Designing a minibinder for the UEV domain of zebrafish ubiquitin-conjugating enzyme E2 variant 3

The target is the UEV domain of ubiquitin-conjugating enzyme E2 variant 3 from Danio rerio.

Target sequence: DVNSEPVKKVLSKYKFRDVAVEELQKVYRVYPDMKIMAGTYTSSDSLQKDLLKLVGNIPVVYQGRSYNIPILLWLLDSFPFTPPICYLRPTSSMVIREGKHVDSKGRIHLPALHNWDHPKSSVNALLAEMIGKFEEEPPLGTKS

Starting minibinder sequence: MLTEAERLTLKYLRERGVRVTPAAVRYARKLIKRYGTDDPRAAKFYAAKIKELAEEYGIENLDKVLEEQ

Here is the predicted structure of the unmutated complex.
Amino acid sequence: DVNSEPVKKVLSKYKFRDVAVEELQKVYRVYPDMKIMAGTYTSSDSLQKDLLKLVGNIPVVYQGRSYNIPILLWLLDSFPFTPPICYLRPTSSMVIREGKHVDSKGRIHLPALHNWDHPKSSVNALLAEMIGKFEEEPPLGTKS
Amino acid sequence: MLTEAERLTLKYLRERGVRVTPAAVRYARKLIKRYGTDDPRAAKFYAAKIKELAEEYGIENLDKVLEEQ
């Protein structure tokens, strides 16, 4: 919820916060179970930032069965004019299946992330592309 | 005089096939105030909003939408 105190505090630091809120409302209308949360992001150079993240599941149909693929999207401080940083969020019973769109650490790579140009690019369009690619090549498997 | 954000917004609006009128200029200024940023990186966002309005109401009616504010 964008109105919770921890989220409001972090959101106030976003340069484009009113644009970001509108983008997040659009995401929520399509994916009502997505949660916006505050967290500490650690970049590859070990710098830490308090950022917002979207946490939830996307529905993927593979071989006639529906799966909920858990994901996490980090929203950088110029969101939505920069793309999210996207990760799978495997549970303890899941393993990452590295492939064209997912590396061994669960980071997600898609054309939309590399050609990001808001508002032509959007989180909902990104998630739709992600679902499509994961239906072709599921990114997670079951341990056992 | 137009700010950089206004100039870029109108440039992108023109590139999207929408005729730039004085009402479009006034509406761009309204959007910049509404979203609290005149950073040029938001100009494409503003142009897309104005284009949506033009498609919904017609370019000739932008002044009517502004006046209903």

All structures and binding outcomes here are computed predictions, not measurements.

With p.Arg34His + p.Arg41Gln + p.Lys44Met + p.Lys49His in the binder, is predicted binding tightened or loosened?

Result: Greatly loosened, by the look of it. In the starting design, our parent sequence, Lys44 and Lys49 form salt bridges with the target's Asp117 and Glu22, respectively. Binder Arg41 rests against target Phe16, and binder Arg34 grazes target Asp18. The mutant cannot be placed reliably on the target. Lost charge pairing is a plausible cause, but no single substitution can be blamed.

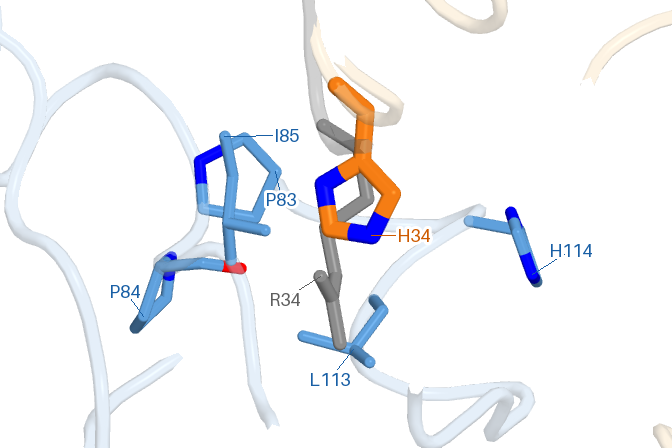
The parent is overlaid on the mutant's pose at p.Arg34His, with the old side chain gray, the new one orange, and target Pro83, Pro84, Ile85, Leu113 and His114 blue. Throughout, dashed lines are the polar contacts of just the one model drawn; the text goes by what most predictions agree on, which may be fewer bonds.

Up, down or flat: how does p.Asp39Tyr affect predicted binding?

Result: Sharply down. Asp39 lies in a binder loop, where it touches the target's Lys15 and Phe16 and forms a salt bridge with that lysine. With tyrosine there, no dependable binding arrangement emerges. A short, polar side chain may suit this loop better than a bulky ring.

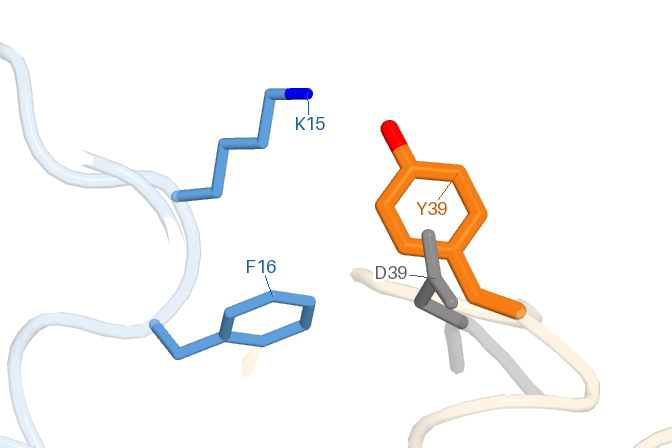
Binder p.Asp39Tyr is shown beside target Lys15 and Phe16.

Which direction does modelled binding move with p.Arg41Ser + p.Phe45Tyr?

Result: Steeply downward. Both positions are in the binder's third helix, where Arg41 leans on target Phe16 and Phe45 sits against target Val19, Phe81 and Pro119. Serine has little of arginine's reach, and tyrosine brings a hydroxyl to a nonpolar patch. Either could explain why the mutant's placement becomes uncertain.

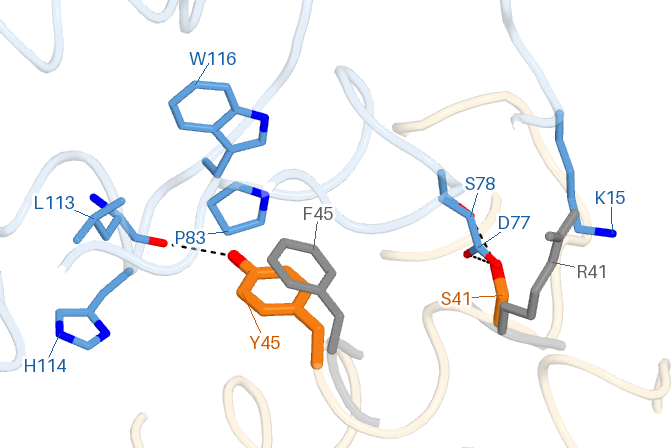
An overlay on the mutant's pose shows p.Arg41Ser + p.Phe45Tyr with target residues including Lys15, Asp77, Ser78 and Trp116.

Suppose p.Phe45Tyr alone were present. Would the design be predicted to become a poorer binder?

Result: Yes, a far poorer one. Adding just a hydroxyl to the binder's Phe45 is enough to leave no convincing complex. The patch formed by target Val19, Phe81 and Pro119 probably lacks either room for the oxygen or a hydrogen-bond partner to repay the cost of taking it out of water.

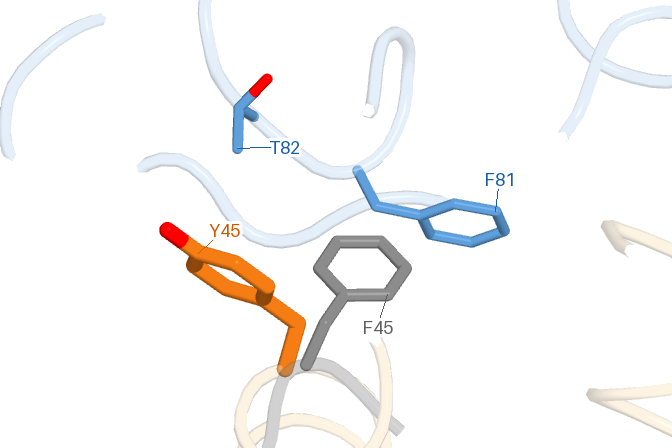
Target Phe81 and Thr82 accompany p.Phe45Tyr, with the parent superimposed on the mutant's pose.

With p.Arg34Glu + p.Asp39Trp + p.Phe45Leu + p.Lys49Tyr, is binding expected to tighten or loosen?

Result: To loosen, and by a lot. The binder gives up the charges that pair Asp39 with target Lys15 and Lys49 with target Glu22. It also gains an acid at a position near target Asp18 and trades its Phe45 ring for a smaller, branched side chain. The model finds no trustworthy fit, and these effects cannot be separated.

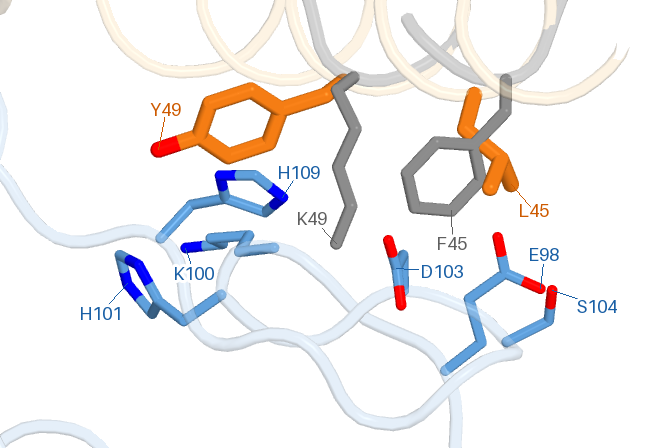
The p.Phe45Leu + p.Lys49Tyr substitutions are overlaid in the mutant's pose, with target residues including Glu98, Lys100, His101 and Asp103.

Does p.Thr37Leu + p.Asp39Tyr + p.Ala42Trp + p.Lys49Thr send predicted binding up or down, or leave it flat?

Result: Far down. In the parent, loop residue Thr37 touches target Phe16, and Ala42 in the third helix meets target Phe81. Larger side chains could crowd those rings, while replacing binder Lys49 removes a salt bridge. The mutant has no reliable placement, but p.Asp39Tyr does that by itself, so we learn little about the other substitutions.

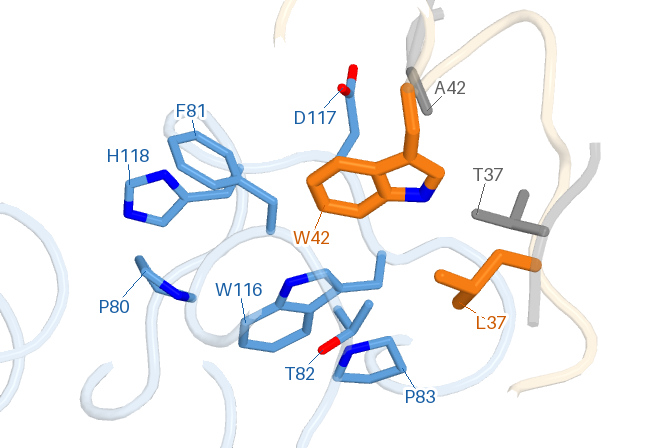
An overlay on the mutant's pose shows p.Thr37Leu + p.Ala42Trp with target residues including Pro80, Phe81, Trp116 and Asp117.

Which way does computed binding move with p.Tyr35Asn?

Result: Downward, by a wide margin. Tyr35, in the binder's second helix, lies against the target's helical residues Asp18, Val19 and Glu22 and hydrogen-bonds to Glu22. Asparagine can also form hydrogen bonds, but it is probably too short to cover this surface, and no credible complex results.

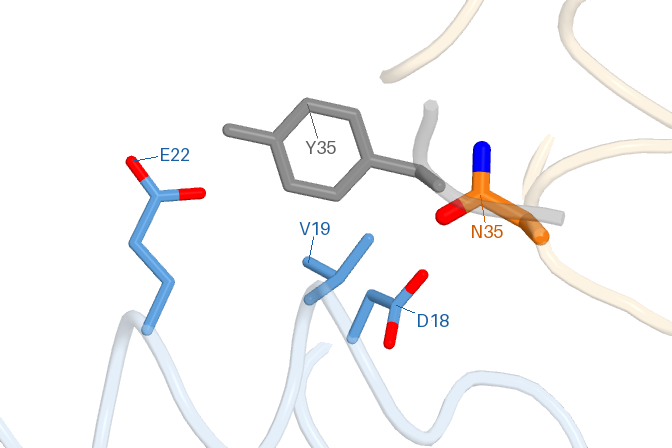
Binder p.Tyr35Asn appears with target Asp18, Val19 and Glu22.

Suppose p.Leu10Ala were present. Would this be a poorer binder in the model?

Result: No, a better one. Position 10 is in the binder's first helix, and neither leucine nor alanine makes lasting contact with the target, so the contacts do not explain the gain. Alanine favors helices, and its small size might let the fold settle differently. This mutant becomes the parent sequence.

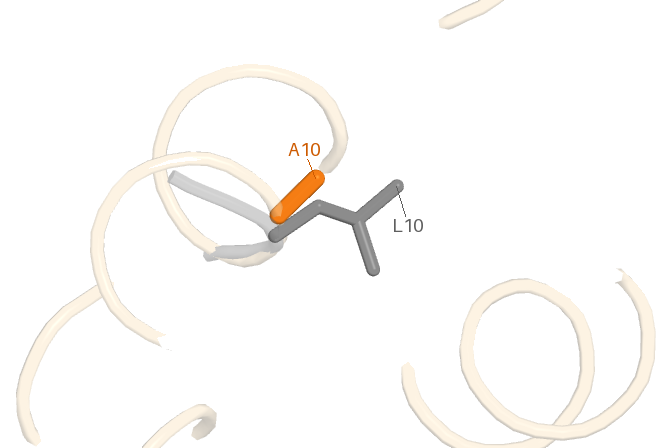
Binder p.Leu10Ala is shown with no target residue near enough to draw.

With p.Thr9Ile + p.Leu53Ala, is modelled binding tightened or loosened?

Result: Tightened, it appears. These positions, in the binder's first and third helices, have no persistent target contact before or after. Elsewhere, binder Arg41 now also lies against target Phe81. That suggests an indirect adjustment of the binding face, though neither substitution can be credited alone. Both join the parent sequence.

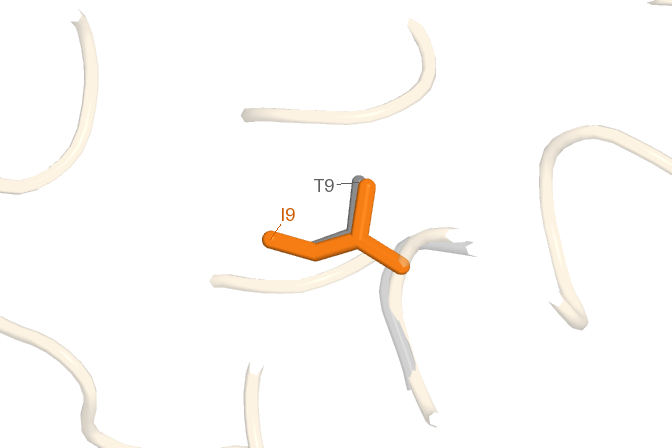
The view of p.Thr9Ile has no target residue within drawing range.

Up, down or flat: what does p.Leu13Ala + p.Ala23Lys + p.Tyr27Ala + p.Tyr46Phe do to predicted binding?

Result: Slightly up. The substitutions span the binder's first three helices, and none of the old or new side chains steadily engages the target. However, binder Arg34 gains a salt bridge with target Asp18, and binder Ala42 gains contact with target Phe16. A small shift in helix packing could be responsible. All four are carried into the parent sequence.

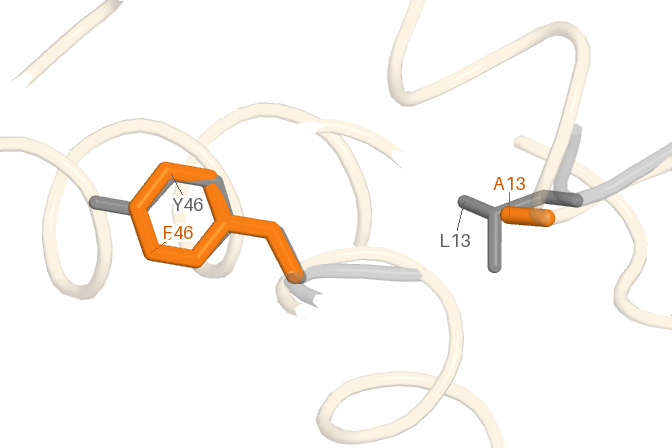
Binder p.Leu13Ala + p.Tyr46Phe is shown, with no target residue close enough to include.

Which direction does predicted binding take with p.Arg34Gln + p.Ala53Met?

Result: Downward. Neutral Gln34 only brushes target Asp18, where the parent's arginine forms a salt bridge, and binder position 53 still makes no regular contact. Binder Phe45 also loses touch with target Pro119, while binder Lys49 is no longer close to the like charge of target Lys26. The lost bridge and packing may outweigh that relief, but either substitution could contribute. The parent sequence stays unchanged.

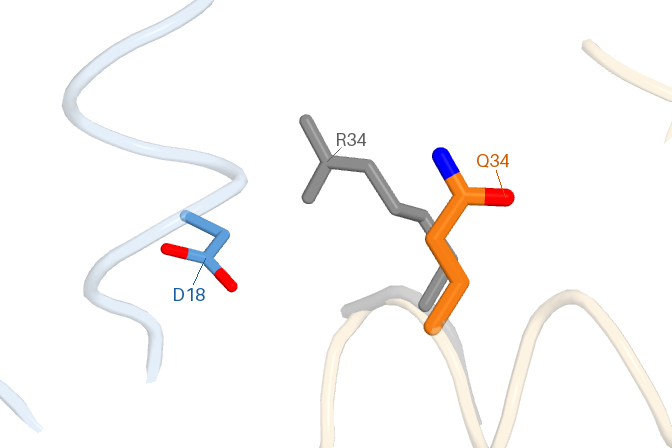
Binder p.Arg34Gln is drawn next to target Asp18.

Suppose p.Tyr35Asn were made in the current parent sequence. Would we expect a poorer binder?

Result: Yes, a much poorer one. Binder Tyr35 still covers target Asp18, Val19 and Glu22 and keeps its hydrogen bond, and with asparagine the binder again lacks a dependable position. The gains made elsewhere apparently cannot make up for this tyrosine.

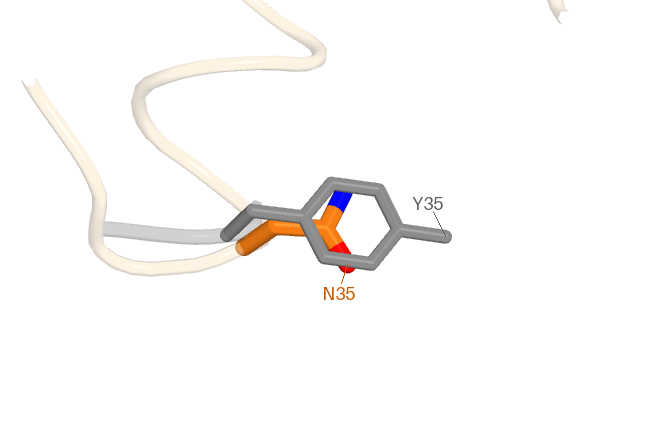
The parent is overlaid on the p.Tyr35Asn mutant's pose, with no target residue near enough to show.

With p.Arg34Gly + p.Phe45Ser, does computed binding tighten or loosen?

Result: It loosens severely. Glycine removes the binder's bridge to target Asp18 and tends to destabilize helices. Serine is a small, polar replacement for the ring that meets target Val19, Phe81 and Pro119. Either change, or both, may be why no well-defined complex forms.

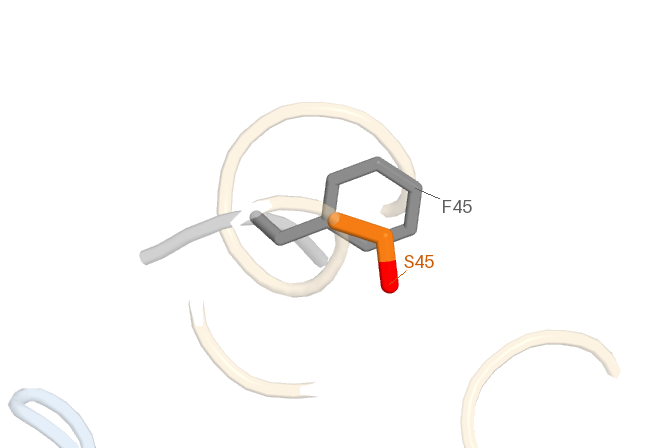
Binder p.Phe45Ser is overlaid in the mutant's pose, with no target residue in drawing range.

Is predicted binding up, down or flat with p.Phe45Asn?

Result: Far down. A polar amide replaces the binder ring facing target Val19, Phe81 and Pro119, and the docking becomes unreliable. Both the larger tyrosine and the smaller asparagine fare badly as single substitutions, which suggests that this patch needs phenylalanine's shape, its nonpolar character, or both.

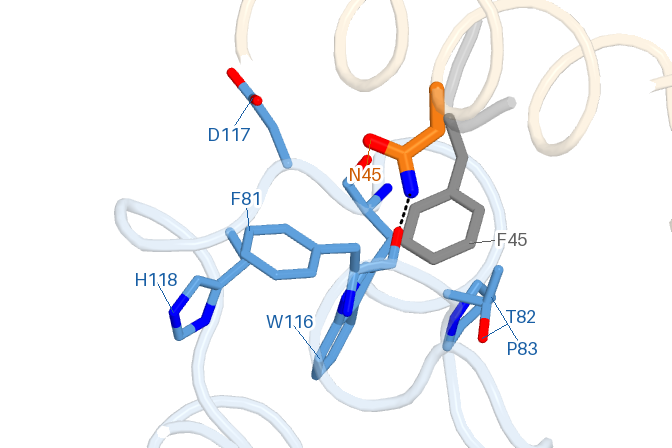
An overlay on the mutant's pose shows p.Phe45Asn with target Phe81, Thr82, Pro83, Trp116, Asp117 and His118.

Which direction does modelled binding move with p.Tyr35His?

Result: Strongly downward. Histidine keeps an aromatic ring and the ability to hydrogen-bond, yet the mutant finds no convincing seat. Like asparagine, it is shorter than tyrosine, so it may be unable to lie across target Asp18 and Val19 while also reaching target Glu22.

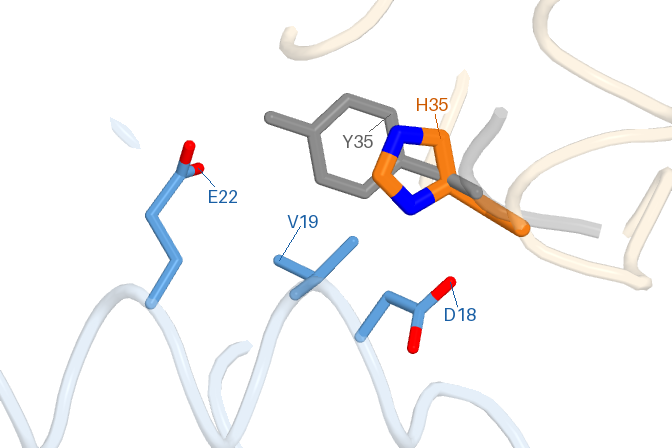
Binder p.Tyr35His is shown with target Asp18, Val19 and Glu22.

Suppose p.Met1Gln + p.Thr37Ser + p.Arg41Ala + p.Phe45Tyr were present. Would the prediction be a poorer binder?

Result: Yes, a far poorer one. The parent's Met1 has no consistent target contact, but its Thr37 touches target Phe16. Its Arg41 lies against target Phe16 and Phe81 and by now hydrogen-bonds to target Ser78. Trimming these two side chains could cost contact, although p.Phe45Tyr, so damaging alone in the starting design, may be enough to explain the uncertain placement.

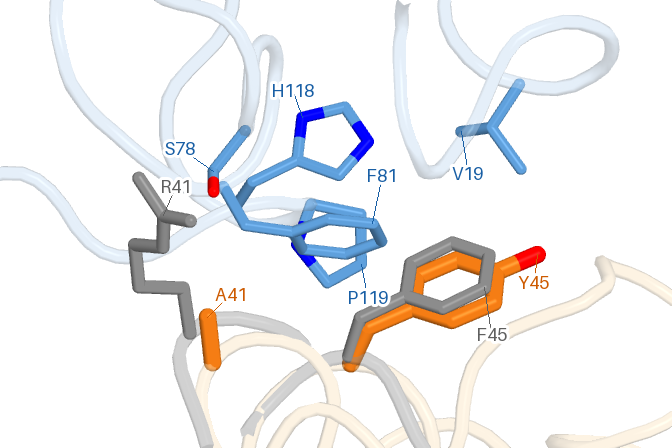
The p.Arg41Ala + p.Phe45Tyr substitutions are overlaid in the mutant's pose, with target Val19, Ser78, Phe81, His118 and Pro119.

With p.Arg16Ile + p.Asp39Val + p.Arg41Phe + p.Lys44Glu, is predicted binding tightened or loosened?

Result: Greatly loosened. The parent's Arg16 only skims target Pro119, and its Asp39 touches target Phe16 without the earlier salt bridge. Phenylalanine at binder position 41 cannot keep the hydrogen bond to target Ser78, and glutamate at position 44 would repel target Asp117 where lysine attracts it. These are reasonable suspects for the lack of a credible complex, but neither is tested alone.

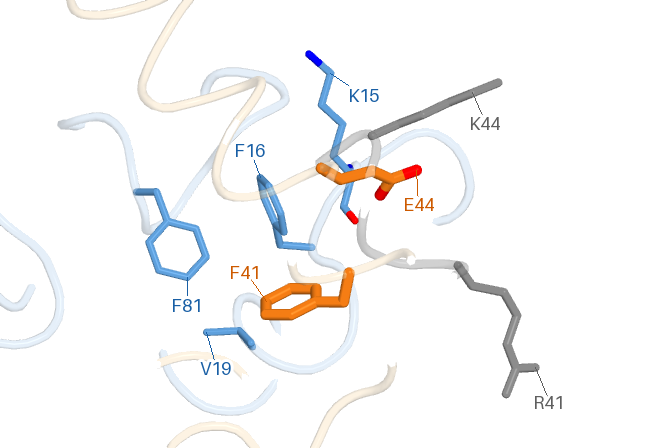
An overlay on the mutant's pose shows p.Arg41Phe + p.Lys44Glu with target Lys15, Phe16, Val19 and Phe81.

Up, down or flat: how does p.Arg41Glu affect computed binding?

Result: Sharply down. Binder Arg41 sits near the positive Lys15 of the target, so reversing its charge might look helpful, yet the mutant has no reliable fit. Arginine's packing against target Phe16 and Phe81 and its hydrogen bond to target Ser78 probably matter more than the repulsion.

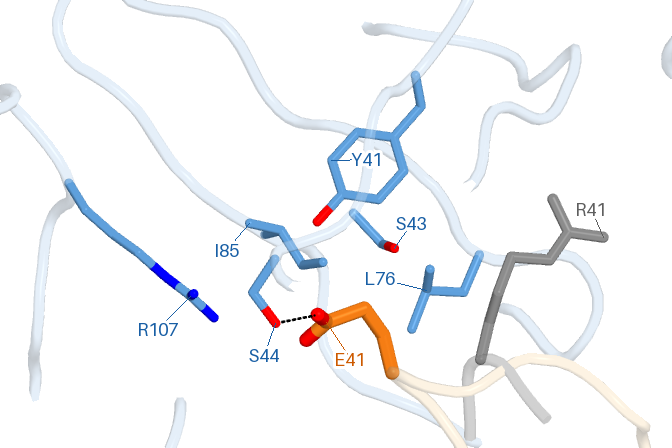
Binder p.Arg41Glu is overlaid in the mutant's pose, with target Tyr41, Ser43, Ser44, Leu76, Ile85 and Arg107.

The best design overall carries p.Thr9Ile + p.Leu10Ala + p.Leu13Ala + p.Ala23Lys + p.Tyr27Ala + p.Tyr46Phe + p.Leu53Ala. It is predicted to bind far better than the starting design, and its interface is modelled with confidence.

Final sequence: MLTEAERLIAKYARERGVRVTPKAVRAARKLIKRYGTDDPRAAKFFAAKIKEAAEEYGIENLDKVLEEQ

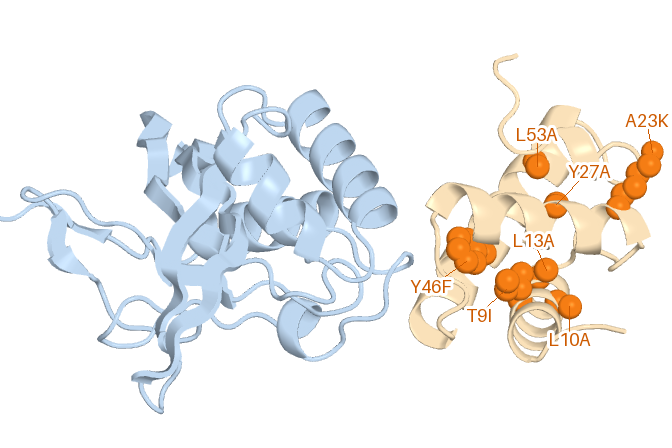
The whole final complex shows the target in pale blue and the binder in pale orange, with side chains that differ from the start as orange spheres.

For this target, the predictions favor an interface built from the binder's second and third helices and the loop between them. The clearest preferences are for a nonpolar Phe45 against target Val19, Phe81 and Pro119, and a long, hydrogen-bonding Tyr35 across target Asp18, Val19 and Glu22. Single substitutions also support keeping Arg41, which spans target Phe16 and Phe81 and reaches Ser78, and the short, polar Asp39 beside target Phe16.

Around these, the binder's small Thr37 and Ala42 fit against the target's phenylalanines, and its Arg34, Lys44 and Lys49 pair with target Asp18, Asp117 and Glu22, respectively. These positions change only in combination with others, so their individual importance is less certain.

The predictions argue against adding polarity at binder position 45, shortening 35, putting a bulky ring at 39 or making 41 acidic. They favor preserving the contact side chains and adjusting the helices that support them. Every predicted gain here comes from positions without steady target contact, often with alanine replacing a larger residue.